# Side-chain swaps in a minibinder against ribosomal protein S9

The binder covered a patch of bacterial 30S ribosomal protein S9 made up of β-strands, a neighbouring helix and the N-terminal loop. Lysines and arginines lay there among tyrosines, a leucine and a methionine. All structures and binding effects described here were computed, not measured.

Target sequence: MNTKYYYGLGRRKRSSVRAKYYDSETLEVTANGRDAKEYFTAYYYETLQTMFTNIGLKTGKITLFSNGGGLTGQSEAARLAIAKALLKKDETIKPTLKLFNYLTTDNRKVLPKRSGLKKARKARQWVKR

Starting binder, 82 residues: DDDIEEDFHEVADRTSDLIQFISNLPVITREFRRVRRRARRLLRRARRLRKAGLSPRRAYRYIRELRKEYRRLVKEYERLRQ

Backbone model:
Amino acid sequence: MNTKYYYGLGRRKRSSVRAKYYDSETLEVTANGRDAKEYFTAYYYETLQTMFTNIGLKTGKITLFSNGGGLTGQSEAARLAIAKALLKKDETIKPTLKLFNYLTTDNRKVLPKRSGLKKARKARQWVKR
Amino acid sequence: DDDIEEDFHEVADRTSDLIQFISNLPVITREFRRVRRRARRLLRRARRLRKAGLSPRRAYRYIRELRKEYRRLVKEYERLRQ
């Protein structure tokens, strides 16, 4: 019985995901007993992979327990759950997680309503943070 | 609040795992059945307290007590497994 893991809970829409992060030499992700790429499909798994790339996560065995809603909500809830678990492991990653908005379920608050390229000239107070 | 709900869910999830590990043993002795029974009570209590609408101070106090009991059960489980 392995009790050494970091726990995170994420919710998005009707979806709820519990994440367990175990230290490991490789990066492996399962969801509901299946490989996460199979469970989420390539499209929705990209939500998780993008976060791993952006925060430099290269190792860990991540076990996800996902229920409710559709795959969009579940993948976003999973991203939040994993982020929370990682934060329990290492609080120093928190600024990076906040920079990419991985600790919230509403991304509109962090960036302008539309593409940053088009909105780069709008330095409004609601954009600045 | 989100942290409080997460902490209750964590205790429940960890306790459920312990119950499952005991239930999957090839032979379940009286001592293991006693640990499993205590774990089932802990699981029920964690679930009830999560739904009780507690103030944050009371919730954190109960979470600390639930975690302490969980650690005692794991320690007993490990002692019985050696």

The binder lay against this surface mainly through its first helix. Each candidate carried one swap and was compared with the working design, meaning the best sequence up to that point.

## Glu5Asp

Binder Glu5 rested against target Arg11 and formed a salt bridge with it. Shortening it to aspartate left predicted affinity about the same, so the swap was not kept. The pose shifted and the packing went, but the salt bridge survived, suggesting that either acid could serve here.

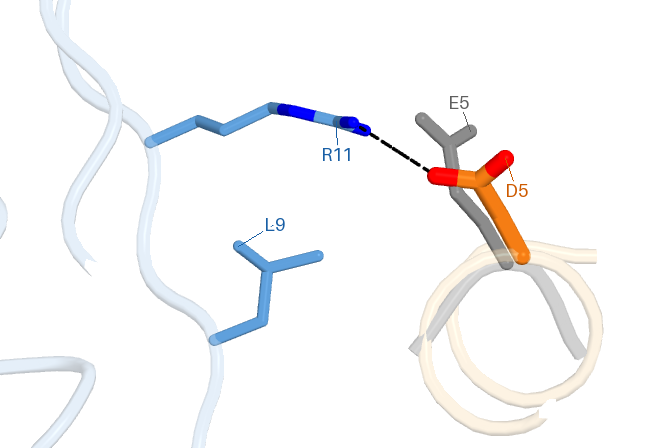
Glu5Asp near target Leu9 and Arg11, with the old side chain gray, the new one orange and target residues blue. Throughout, dashed lines are the polar contacts of just the one model drawn; the text follows the consensus of the predictions, so the two can differ.

## Leu18Phe

Leu18 of the binder, in contact with target Met1, became phenylalanine. The score hardly distinguished this candidate from the working design, which stayed in place. The ring still touched Met1, while binder Tyr77 no longer did. Binder Asp2 gained a salt bridge to target Arg11, and binder Glu5 and Glu6 made new contacts with target Leu9, all without net benefit.

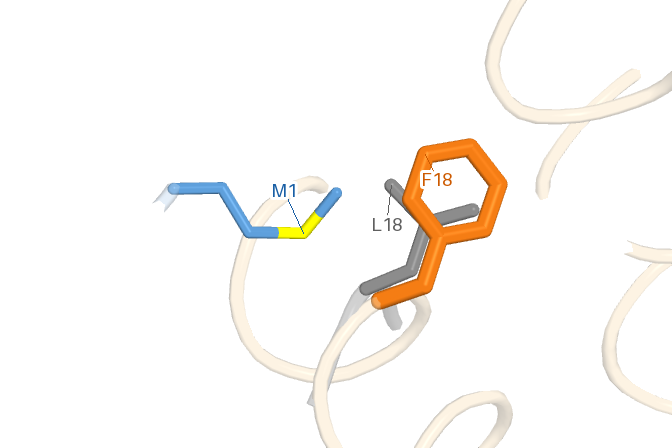
Leu18Phe beside target Met1.

## Glu10Ile

Isoleucine replaced binder Glu10, which lay against target Tyr7 and paired with target Lys88. The candidate was far inferior by the score and was dropped. No reliable binding arrangement emerged. Isoleucine could plausibly pack against a tyrosine, but it had no charge to offer the lysine.

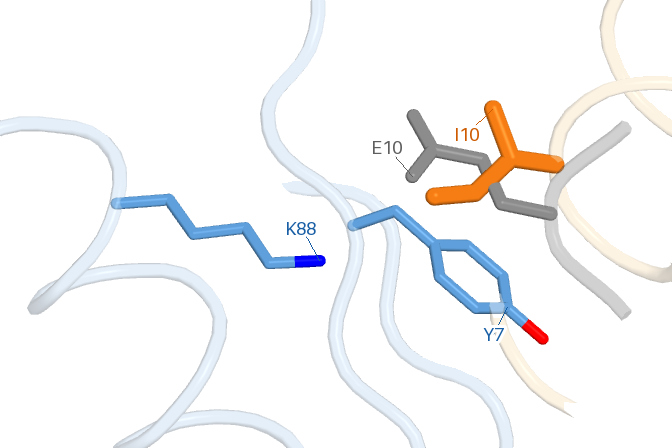
Glu10Ile with target Tyr7 and Lys88.

## Asp17Asn

Binder Asp17, the salt-bridge partner of target Lys20, was changed to asparagine. This was expected to reduce affinity sharply, and the aspartate stayed. The complex could not be modelled with confidence. Since asparagine has nearly the same shape, the missing negative charge was the likely cause.

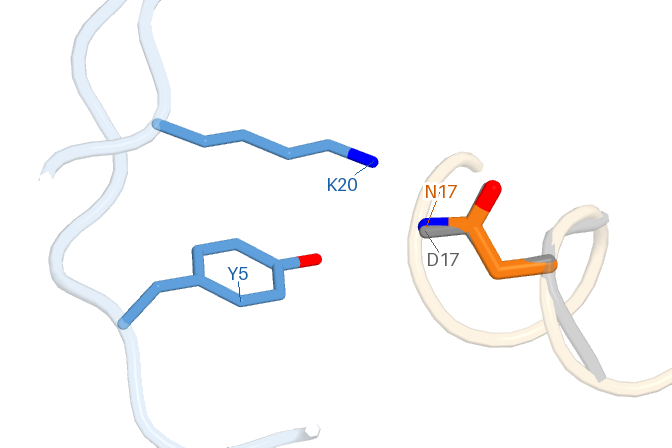
Asp17Asn laid onto the earlier design's pose, with target Tyr5 and Lys20.

## Glu6Arg

Binder Glu6 lay along target Tyr7, Gly8 and Leu9 and formed salt bridges with target Lys84 and Lys88. With arginine in its place, predicted affinity fell steeply and the candidate was rejected. Its position on the target was uncertain, probably because a positive group now faced the lysines that the acid had attracted.

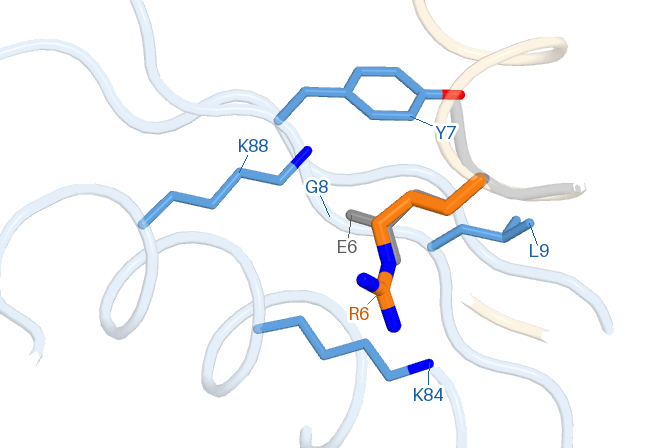
Glu6Arg laid onto the earlier design's pose, with target Tyr7, Gly8, Leu9, Lys84 and Lys88.

## Arg14Lys

Lysine took the place of binder Arg14, which leaned on target Tyr5 and hydrogen-bonded to the backbone of target Thr3 and Tyr5. By the score this candidate was much inferior, and it was discarded. Lysine still touched Tyr5, but the backbone bonds vanished and the pose moved. Charge alone was apparently insufficient: arginine's broad, flat guanidinium group can span backbone carbonyls more readily than lysine's amine.

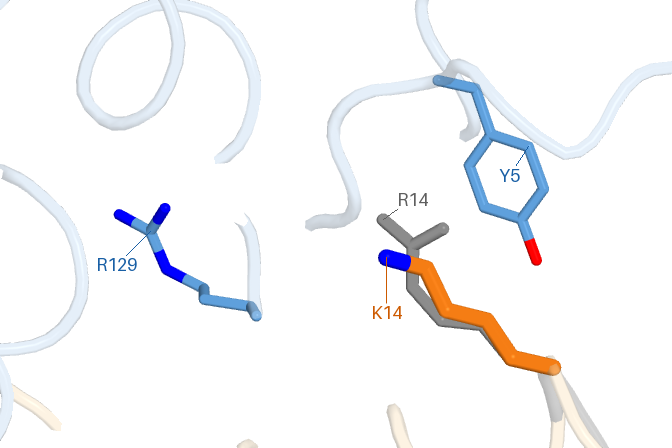
Arg14Lys with target Tyr5 and Arg129, the old binder laid onto the new pose.

## Phe21Asn

Binder Phe21, which touched target Met1, became asparagine. The swap was expected to enhance affinity, and this candidate became the working design. Asn21 kept the Met1 contact. Binder Glu5 now reached target Leu9, binder Glu6 hydrogen-bonded to that leucine's backbone, and binder His9 met target Arg18.

A small polar residue may have suited the exposed chain end better than a large ring. The Leu9 contacts were an incomplete explanation, because they had also appeared with Leu18Phe.

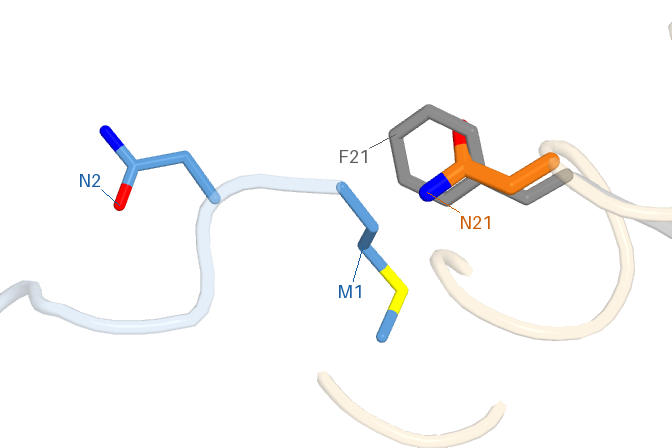
Phe21Asn beside target Met1 and Asn2.

## Glu10Leu

Leucine was placed at binder position 10, where glutamate contacted target Tyr7 and bridged to target Lys88. A large loss of affinity was predicted, so Glu10 remained. As with isoleucine, no dependable pose was found. Moving the hydrophobic branch did not help, which pointed to the lost carboxylate.

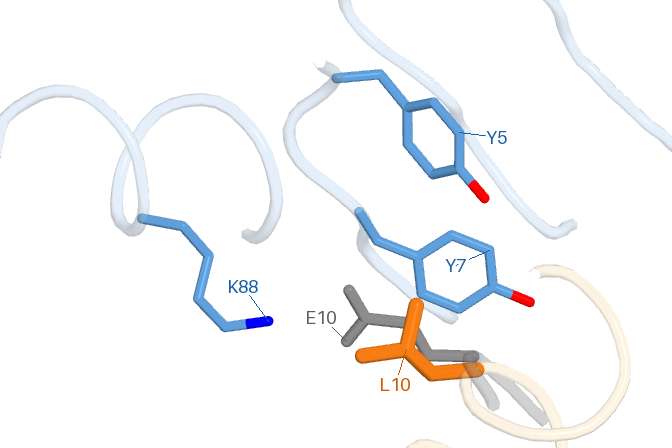
Glu10Leu with target Tyr5, Tyr7 and Lys88.

## Glu6His

Histidine replaced binder Glu6, which ran along target Tyr7 to Leu9, bonded to the Leu9 backbone and paired with target Lys84 and Lys88. The result was inferior by the score and was not adopted.

His6 preserved the packing and the backbone bond but lost the salt bridges, and binder Arg67 ended up near the like-charged target Lys88. Binder His9 gained a hydrogen bond to target Arg11 while leaving target Tyr7 and Arg18. Fitting against the strand seemed not to make up for the missing charge.

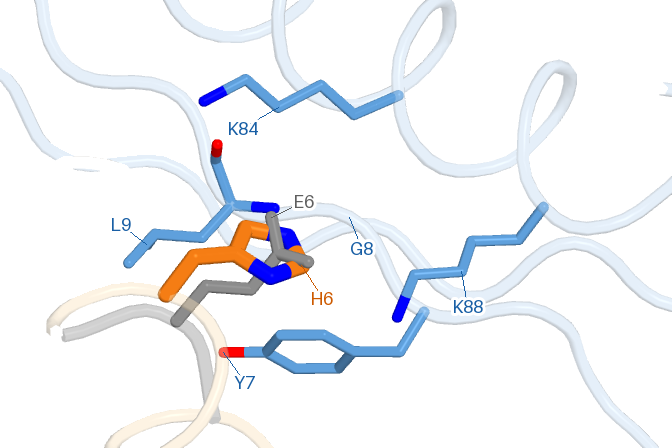
Glu6His with target Tyr7, Gly8, Leu9, Lys84 and Lys88.

## Glu10His

Binder Glu10, still next to target Tyr7 and paired with target Lys88, was exchanged for histidine. The candidate scored far below the working design and was set aside. It could not be placed confidently on the target. Histidine is polar but mostly uncharged at neutral pH, so polarity alone appeared to be no substitute for an acid.

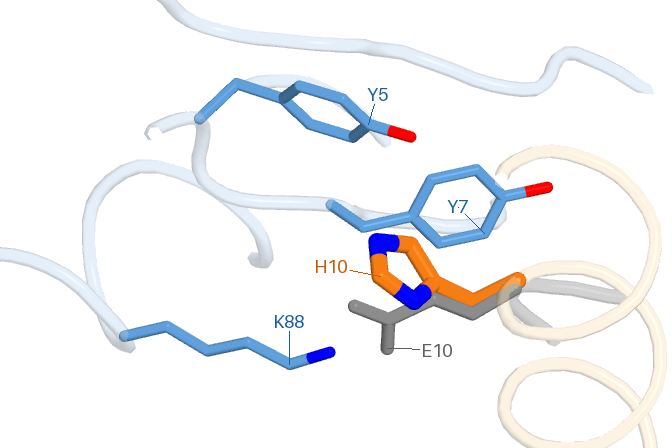
Glu10His laid onto the earlier design's pose, with target Tyr5, Tyr7 and Lys88.

## Asp17Glu

By now binder Asp17 hydrogen-bonded to target Tyr5 as well as pairing with target Lys20. Lengthening it to glutamate made no appreciable difference to expected affinity, and aspartate was retained. Glu17 kept these interactions and added packing against Tyr5, while binder Asp3 gained a salt bridge to target Lys84. Taken with Asp17Asn, this suggested that charge mattered more than length here.

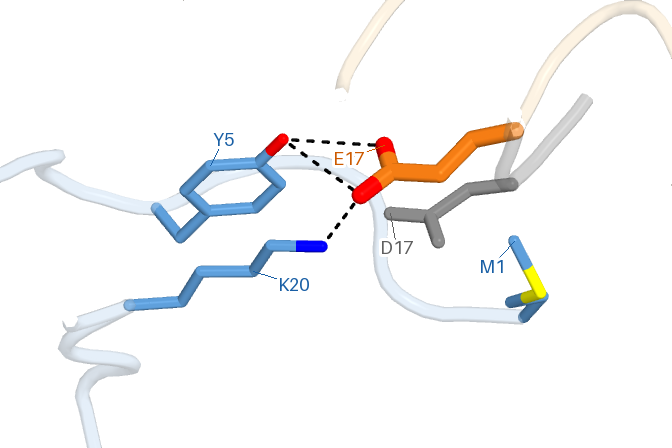
Asp17Glu with target Met1, Tyr5 and Lys20.

## Arg81Lys

Arg81, in the binder's third helix, had no lasting contact with the target and was swapped for lysine. This candidate was superior by the score and took over as the working design.

Lys81 also stayed clear of the target, but the pose changed. Target Met1 left binder Leu18 and Tyr77 for binder Asp17 and Gln20, and its backbone formed a hydrogen bond with binder Asn21. That rearrangement may have helped, although the contacts did not reveal how a distant swap produced it.

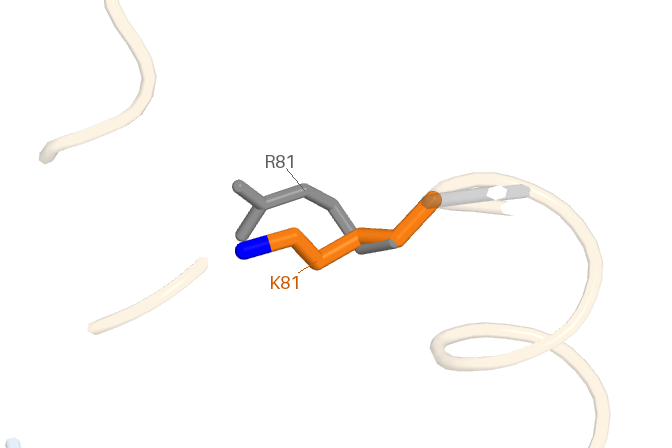
Arg81Lys with the old binder laid onto the new pose and no target residue close enough to draw.

## Glu10Trp

Tryptophan replaced binder Glu10, which now touched target Trp126 in addition to target Tyr7 and its salt-bridge partner, target Lys88. Affinity was expected to drop greatly, and the swap was abandoned. Once more there was no trustworthy pose. Despite the aromatic neighbours, the ring fared like the other uncharged replacements, consistent with a need for the acid.

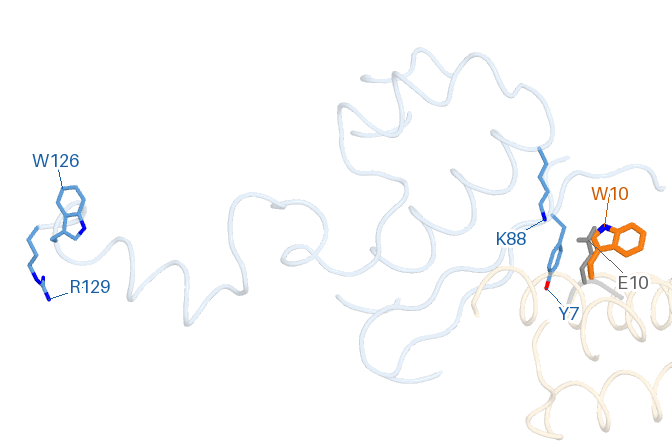
Glu10Trp with target Tyr7, Lys88, Trp126 and Arg129.

## Glu6Asp

Binder Glu6 had added target Arg121 to its salt bridges with target Lys84 and Lys88, while still lying along target Tyr7 to Leu9 and bonding to the Leu9 backbone. Trimming it to aspartate was expected to reduce affinity, so glutamate was kept.

In a shifted pose, Asp6 held only the Leu9 packing and the Lys84 bridge. Binder Asp7 picked up target Lys88, but binder Asp2 lost its bridge to target Arg11. The shorter acid probably lacked the reach to engage the strand and the basic cluster together.

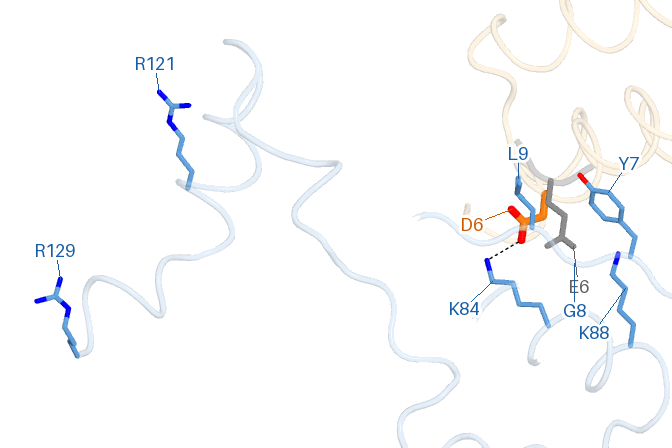
Glu6Asp with target Tyr7, Gly8, Leu9, Lys84, Lys88, Arg121 and Arg129.

## Arg71Lys

Arg71, in the binder's third helix and without a persistent target contact, became lysine. The score was essentially unchanged, as was the working design. Lys71 found no steady partner either, which fitted a charge-preserving swap at a position that did little for the interface.

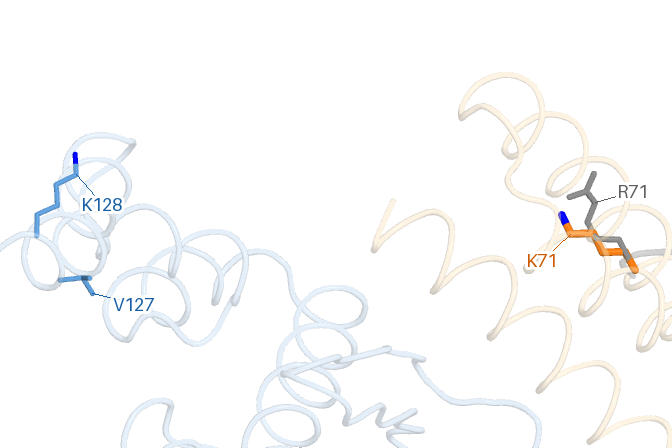
Arg71Lys with target Val127 and Lys128.

## Asp7Glu

Binder Asp7, which formed a salt bridge with target Arg121, was extended to glutamate. Predicted affinity declined, and the swap was not carried forward. Glu7 made no stable target contact. As the pose shifted, target Met1 moved from binder Asp17 and Gln20 to binder Leu18, Val74 and Tyr77, and lost its backbone bond to binder Asn21. The longer side chain may have placed its carboxylate poorly for Arg121.

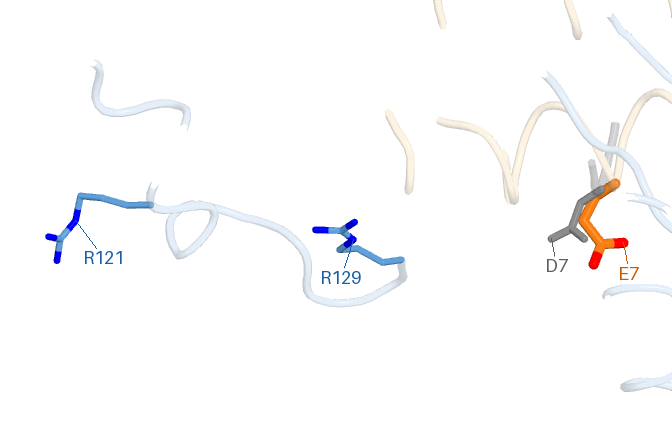
Asp7Glu with target Arg121 and Arg129.

## What the predictions favor on S9

The best design carried Phe21Asn and Arg81Lys. It was far superior to the start by the score, and its interface was modelled with confidence.

Final binder: DDDIEEDFHEVADRTSDLIQNISNLPVITREFRRVRRRARRLLRRARRLRKAGLSPRRAYRYIRELRKEYRRLVKEYERLKQ

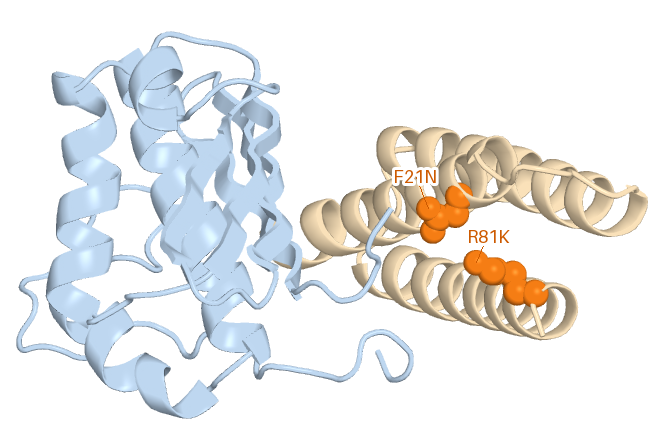
The whole final complex, with the target pale blue, the binder pale orange and side chains that differ from the start as orange spheres.

The predictions favored a helix presenting acids to the target's basic residues. Binder position 10 called for glutamate beside target Tyr7 and Lys88, and position 6 for glutamate reaching target Lys84, Lys88 and Arg121. Position 7 did better with aspartate, facing target Arg121. Either acid served at position 5, opposite target Arg11, and at position 17, opposite target Lys20.

Binder position 14 favored arginine for bonding to the backbone of target Thr3 and Tyr5, and position 21 favored asparagine over phenylalanine beside target Met1. Lysine was preferred at binder position 81, for unclear reasons. Binder His9 and Asp13 also engaged target Tyr7 and Arg18, and binder Val11, Arg67 and Tyr70 helped surround target Trp126, but these positions were never varied.

By these predictions, the changes to avoid were removing the negative charge at binder positions 6, 10 or 17, and assuming that similar residues were interchangeable at positions 6, 7 and 14, where side-chain length and shape appeared to matter too.